# Fitting a three-helix minibinder to a phage tail tape measure protein

The target was this sequence from a phage tail tape measure protein: TKSYLDFDNEVTEVNSLLRESRESAKEFGDRYTQVFDYAQKASVKYGVASEQTMLGMKEMVKKGYDINQTMASMPAIFNAARASGDDFETVMSVTTSTLEQFGMISKDTNKQMEYTNKVADVLTYVA

The starting binder, 65 residues long, was: NLSRFERKREDLKEAVRELLSDGEISEEQLRRLARSVLEEAASSSKLADGIRSLAEVFFDVIEER

The predicted pose of the binder on its target:
């Protein structure tokens, strides 16, 4: 089979996982555009394939992160993976699992970003 | 003479100490997390040192108690 992911379907899946029970079609569409635009820009900015960006966003959203928390955490994870030359998926998995165990899903965005940075920094700064 | 490496580890240790003090995570939960993280290091050739360092931070905090 092909190695390509259907980007549009992945954006829709992430957006559906974020869906609130009484949101309007306009709200759903606006967030679709937000997710789509973020994923494209992040992939270009950090040099990560769009498929990997969407897999990372999906993993976070499945763990209960909202869109703001997801977007706030992804830059630290991307920079850690790129700086270390390491597999993005492994960096994502270890970091998000650690934050989940720390109970960070319910923290405000600033605290979540702070702890994400601290974990990612230890992953990437080795003697 | 703290290196940037040691400063990053100390920053995370302080955060973990607070989580334990606040009851956000128990020592048993932290120990299980550290073992799980170490298991990831065994399966990763590219990130093994960083993952091991992360697990060491958790074990170091546990051991100082």
């Amino acid at each position: 089979t092909k190695s390509y992911l259907d980007f549009d379907n992945e954006v829709t899946e992430v957006n559906s996982l974020l869906r609130e029970s009484r949101e309007s079609a306009k709200e759903f569409g606006d967030r679709y555009t937000q997710v789509f635009d973020y994923a494209q820009k992040a992939s270009v900015k950090y040099g990560v394939a769009s498929e990997q960006t969407m897999l990372g966003m999906k993993e976070m959203v499945k763990k209960g992160y909202d869109i703001n928390q997801t977007m706030a955490s992804m830059p630290a994870i991307f920079n850690a993976a790129r700086a270390s030359g390491d597999d993005f998926e492994t960096v994502m998995s270890v970091t998000t699992s650690t934050l989940e165990q720390f109970g960070m899903i319910s923290k405000d965005t600033n605290k979540q970003m702070e702890y994400t940075n601290k974990v990612a920094d230890v992953l990437t700064y080795v003697a | 003479n703290l290196s940037r490496f040691e400063r990053k580890r100390e920053d995370l240790k302080e955060a973990v100490r607070e989580l334990l003090s606040d009851g956000e995570i128990s020592e048993e939960q932290l120990r299980r997390l550290a073992r799980s993280v170490l298991e990831e290091a065994a399966s990763s050739s590219k990130l093994a040192d960083g993952i091991r360092s992360l697990a060491e931070v958790f074990f170091d905090v546990i051991e100082e108690r």

The site was mostly helical. Target residues V91, V94, T98, F102, V119, V122 and L123 formed a largely nonpolar surface, bordered by Q101, K118, D121 and Y125. The binder's first helix lay along the target from Y125 toward F102, its second helix met target Q101 and F102, and the following loop and third helix covered much of the nonpolar surface.

All the structures and binding outcomes here came from computation, and none was measured. Each variant was made from the best design up to that point, which we will call the parent sequence, and was compared with it.

## The second helix and the loop beyond it

The first variant changed L to V at position 33 and K to Y at position 46, and predicted binding was stronger. On the second helix, the shorter valine kept target Q101 and F102 but let go of T98. In the loop, the lysine had grazed target D86 and D87, whereas the tyrosine grazed T90. These contacts did not explain the gain. Both edits were carried forward.

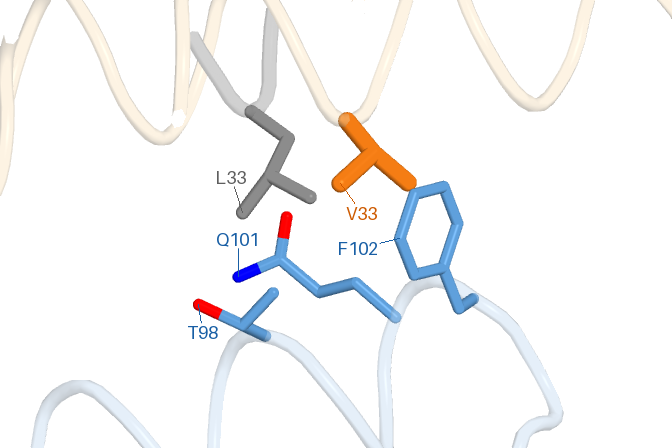
L to V at position 33, with the old side chain gray, the new one orange, and target T98, Q101 and F102 blue. The close-ups each come from a single predicted structure, whose polar contacts are dashed; only those that persist from model to model count as bonds in the text.

Changing L to Y at position 30 and L to F at position 47 came out behind in the prediction. Position 30 rested against target F102 either way. In the loop, phenylalanine kept the leucine's contacts with target D86, T90 and V91 and added L123. Contacts along the first helix shifted, with binder F5 losing target V126, so the larger rings may have altered how the binder sat. Neither edit was kept.

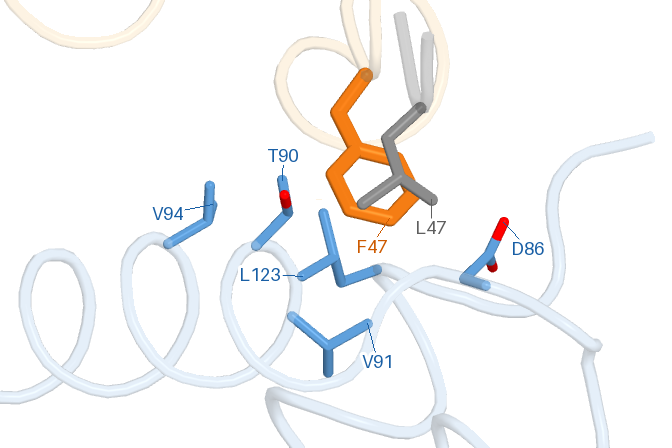
L to F at position 47, among target D86, T90, V91, V94 and L123.

D to S at position 11, together with S to N at position 36, was predicted to be neutral. Binder S11 formed a hydrogen bond to target K118, which the aspartate had only brushed. At position 36, serine and asparagine both hydrogen-bonded to target Q101, suggesting that either small polar group could serve. The parent sequence stayed as it was.

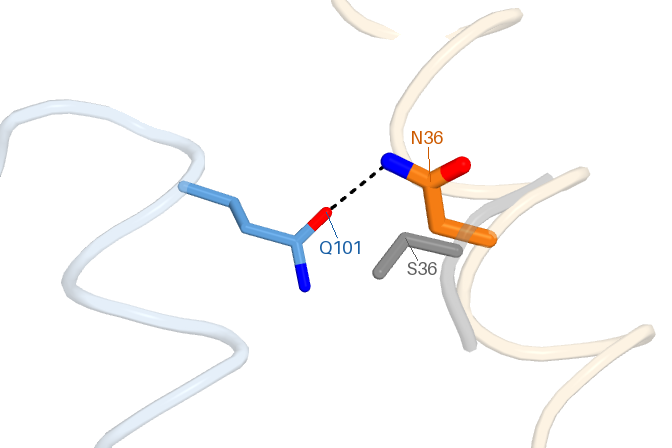
S to N at position 36, beside target Q101.

## The loop, the third helix and the nonpolar surface

With Y to R at position 46 and L to V at position 54, predicted binding was much weaker, and the pair was dropped. Position 46 traded a glancing contact with target T90 for one with D86. On the third helix, valine held target V122 and L123 but no longer reached V119, while binder R4 and F5 lost contacts with target Y125 to A127. Looser packing was a possible cause, though neither edit was tested alone.

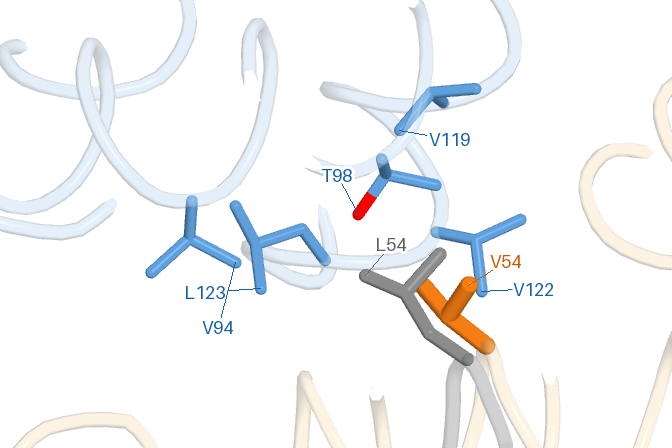
L to V at position 54, with target V94, T98, V119, V122 and L123.

Pairing Y to R at position 46 with L to F at position 47 was predicted to be deleterious, leaving the parent sequence unchanged. The arginine only skimmed target G85, and the phenylalanine met target D86, T90 and V91, as leucine had. The ring thus added bulk without new partners, and it may have fitted less well than the flexible leucine.

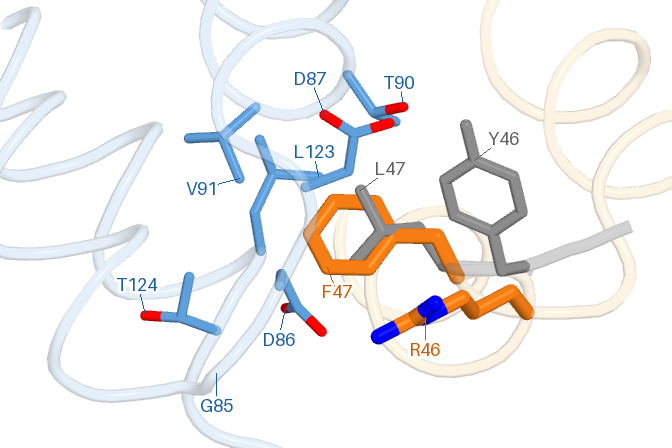
L to F at position 47 and Y to R at position 46, near target G85, D86, T90 and V91.

A variant with F to K at position 5 and L to F at position 47 came out far behind in the prediction and was discarded. It could not be placed reliably on the target, so its contacts were unknown. In the parent sequence, binder F5 lay against target Y125, V126 and A127, and binder L47 against target D86, T90 and V91. Disturbing two separate patches at once may have been too much.

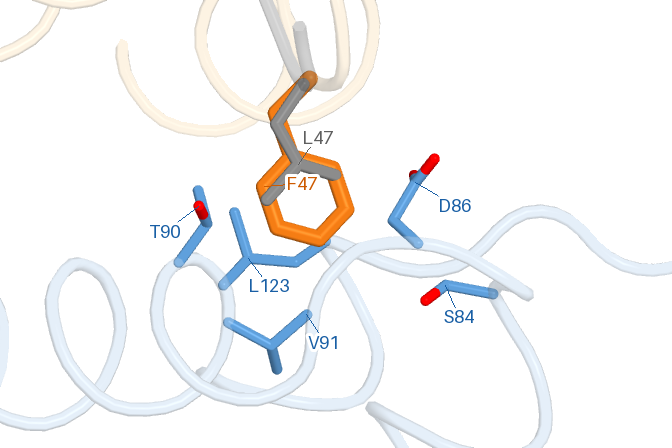
L to F at position 47, with target S84, D86, T90, V91 and L123.

## Around target F102

Predicted binding weakened with V to S at position 16 and L to I at position 30, and neither was retained. Both new side chains touched target F102, the serine more than the valine had, while binder I51 lost target L123. Placing a hydroxyl against a nonpolar ring can carry a cost in lost hydration, which may be why closer contact did not help.

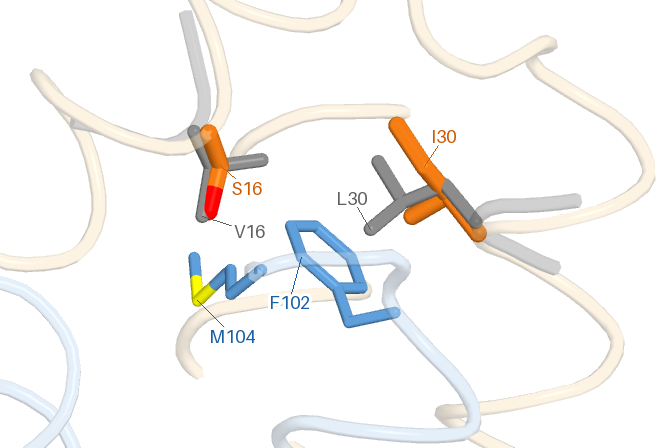
V to S at position 16 and L to I at position 30, next to target F102 and M104.

D to S at position 11 with F to A at position 58 came out ahead in the prediction, and both entered the parent sequence. The serine again hydrogen-bonded to target K118. The alanine kept target F102 but gave up T98, which binder L54 now reached. Binder A15 also gained target Y115, and binder E18 formed a salt bridge with target K111, although binder R9 and I51 lost contacts.

Because the serine had appeared in a neutral pair, it is tempting to infer that removing the bulky ring let the helices settle. The alanine, however, was never tested alone.

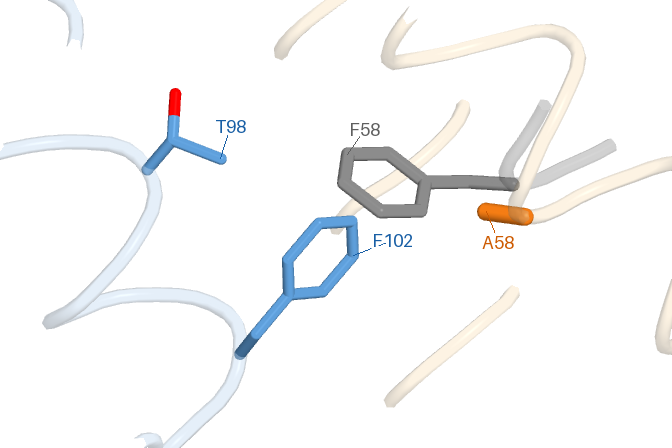
F to A at position 58, facing target T98 and F102.

The combination of L to Q at position 47 and L to R at position 54 was predicted to be strongly deleterious and was set aside. No dependable bound arrangement emerged. Between them, the two leucines had covered target residues including V91, T98, V119, V122 and L123. An amide and a positive charge would probably find few polar partners on that surface.

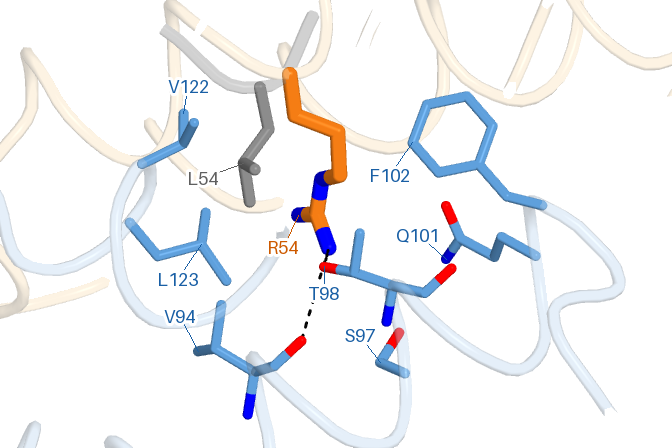
L to R at position 54, amid target V94, T98, F102, V122 and L123.

## The first helix along target K118 and D121

Changing K to L at position 8 and A to M at position 15 gave weaker predicted binding, so the parent sequence stood. Leucine still touched target D121 but lost the lysine's salt bridge to it, along with the contact to target Y125. Methionine added target E114 to Y115 and K118, while binder L12 slipped off target V119. The extra reach apparently did not make up for these losses.

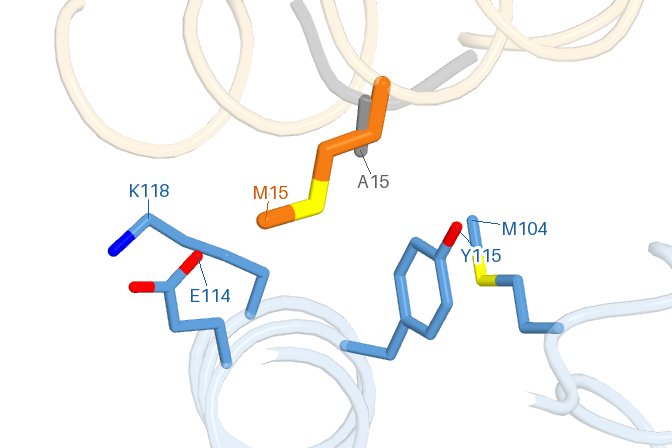
A to M at position 15, with target M104, E114, Y115 and K118.

L to I at position 12 and E to Q at position 18 fell far behind in the prediction and were not kept. The variant had no trustworthy placement on the target. Binder L12 had nestled among target K118, V119 and V122, where isoleucine, branching closer to the backbone, may have fitted poorly. Glutamine also removed the charge that had paired with target K111. Either change could have mattered.

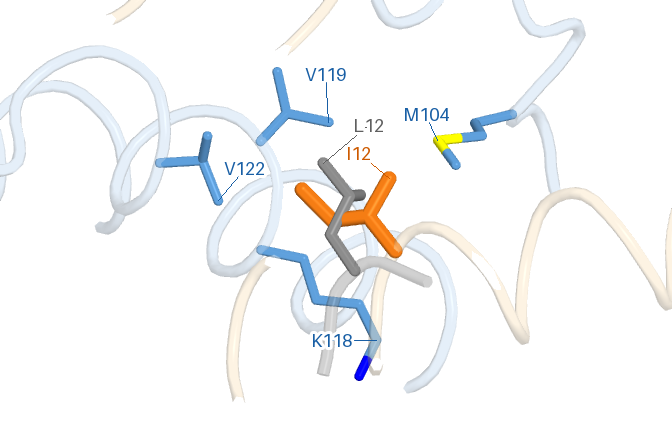
L to I at position 12, among target M104, K118, V119 and V122.

## The third helix between target F102 and V122

Predicted binding was far weaker with S to I at position 53 and L to N at position 54, and both were dropped. Here too, the bound structure was uncertain. Binder S53 had only grazed target V122, whereas binder L54 had engaged target T98, V119, V122 and L123. Adding a nonpolar group at the margin probably could not offset putting a polar one in the centre.

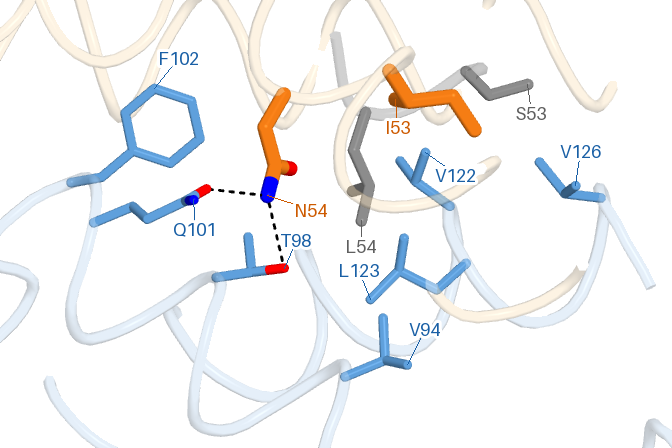
L to N at position 54 and S to I at position 53, near target T98, F102, V122, L123 and V126.

S to L at position 53, combined with a reversal of A to F at position 58, was predicted to be highly deleterious. The leucine reached target Y125, which binder K8 lost, and the restored ring again met target T98 and F102. This was consistent with crowding at position 58, though the leucine could also have been responsible. The parent sequence kept its serine and alanine.

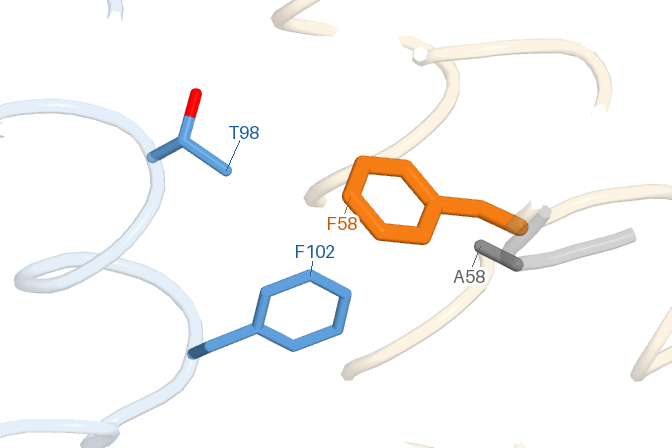
A to F at position 58, beside target T98 and F102.

L to M at position 19 with L to V at position 54 was predicted to be beneficial, and both were carried forward. Methionine lay against target M104, as leucine had. Valine kept target V122 and L123, lost T98 and V119, and gained F102. Binder E24 and E40 made new hydrogen bonds to target Y115 and Q101, respectively, while binder S11 and A15 lost contacts with target K118.

Recall that this same valine had belonged to a variant that fared badly. Both its partner edit and its background now differed, including alanine in place of phenylalanine at position 58. The best size at position 54 may therefore depend on its neighbours.

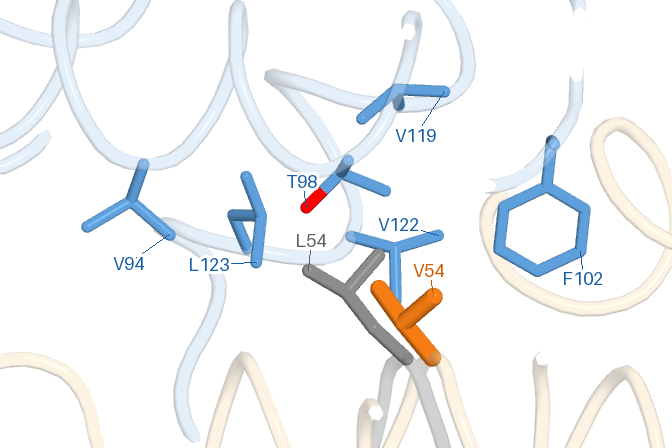
L to V at position 54, with target V94, T98, F102, V119, V122 and L123.

## The rim near target D121 and Y125

F to K at position 5 and Q to R at position 29 came out level in the prediction, and the parent sequence was retained. Lysine kept target Y125 but lost A127. Arginine hydrogen-bonded to the backbone of target Q101, where glutamine had made no lasting contact. Either the ring at position 5 was dispensable here, or the new bond offset its loss.

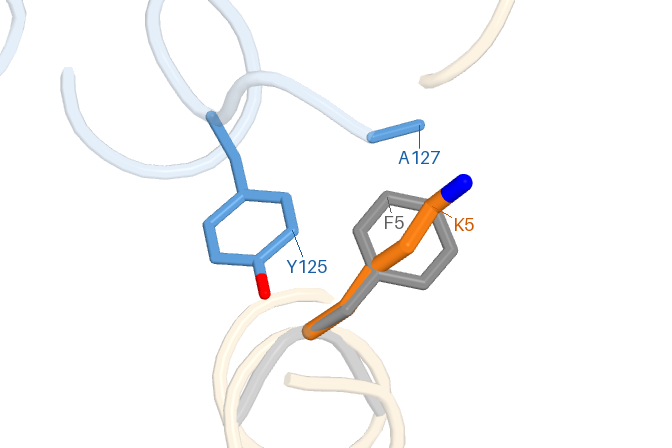
F to K at position 5, next to target Y125 and A127.

With K to N at position 8 and S to G at position 53, predicted binding was weaker, and neither edit was adopted. Asparagine touched target D121 without the salt bridge, although binder S11 and A15 regained target K118. Glycine brushed target V122 as serine had, but may have made the third helix less stable. Both variants that removed the charge at position 8 had fallen behind, suggesting that the salt bridge mattered.

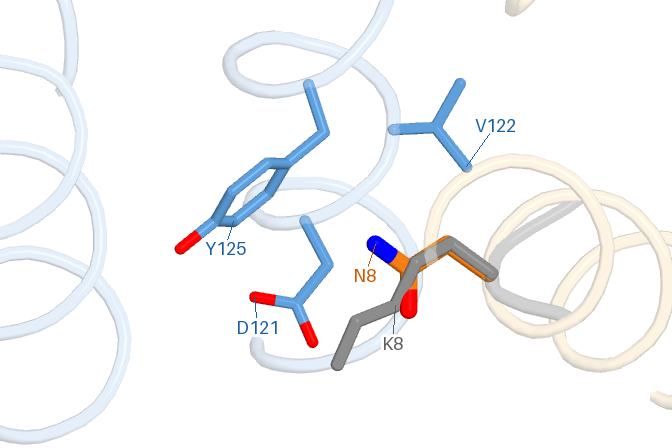
K to N at position 8, with target D121, V122 and Y125.

## The whole interface

The best design overall, far ahead of the start in the prediction, was: NLSRFERKRESLKEAVREMLSDGEISEEQLRRVARSVLEEAASSSYLADGIRSVAEVAFDVIEER

It carried six edits: D to S at position 11, L to M at 19, L to V at 33, K to Y at 46, L to V at 54 and F to A at 58. Its interface was predicted with confidence.

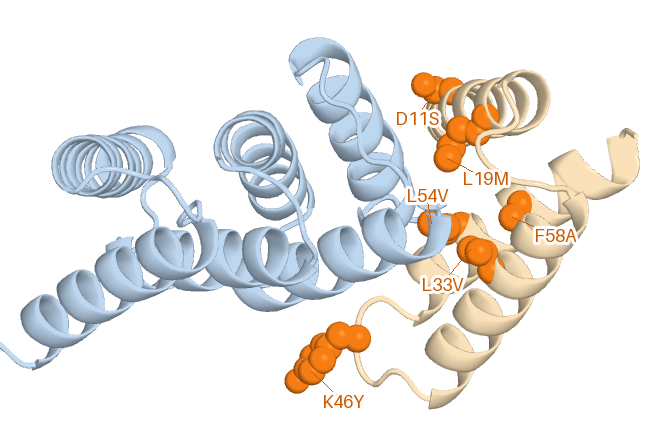
The final complex, with the target pale blue, the binder pale orange and the side chains that differ from the start as orange spheres.

Because edits came in pairs, the lessons for single positions remain inferences. The predictions favored aliphatic side chains at the centre: binder L12 against target V119 and V122, binder L47 against target V91 and V94, and leucine or valine at position 54, depending on context, against target V122 and L123. Around target F102, they favored modest nonpolar groups, namely binder V16, L30, V33 and A58. At the rim, they favored complementary charges, with binder K8 facing target D121 and, less certainly, binder E18 facing target K111.

The choices to avoid, by these predictions, were polar or charged residues at position 54, phenylalanine at 47 or 58, and loss of the positive charge at position 8.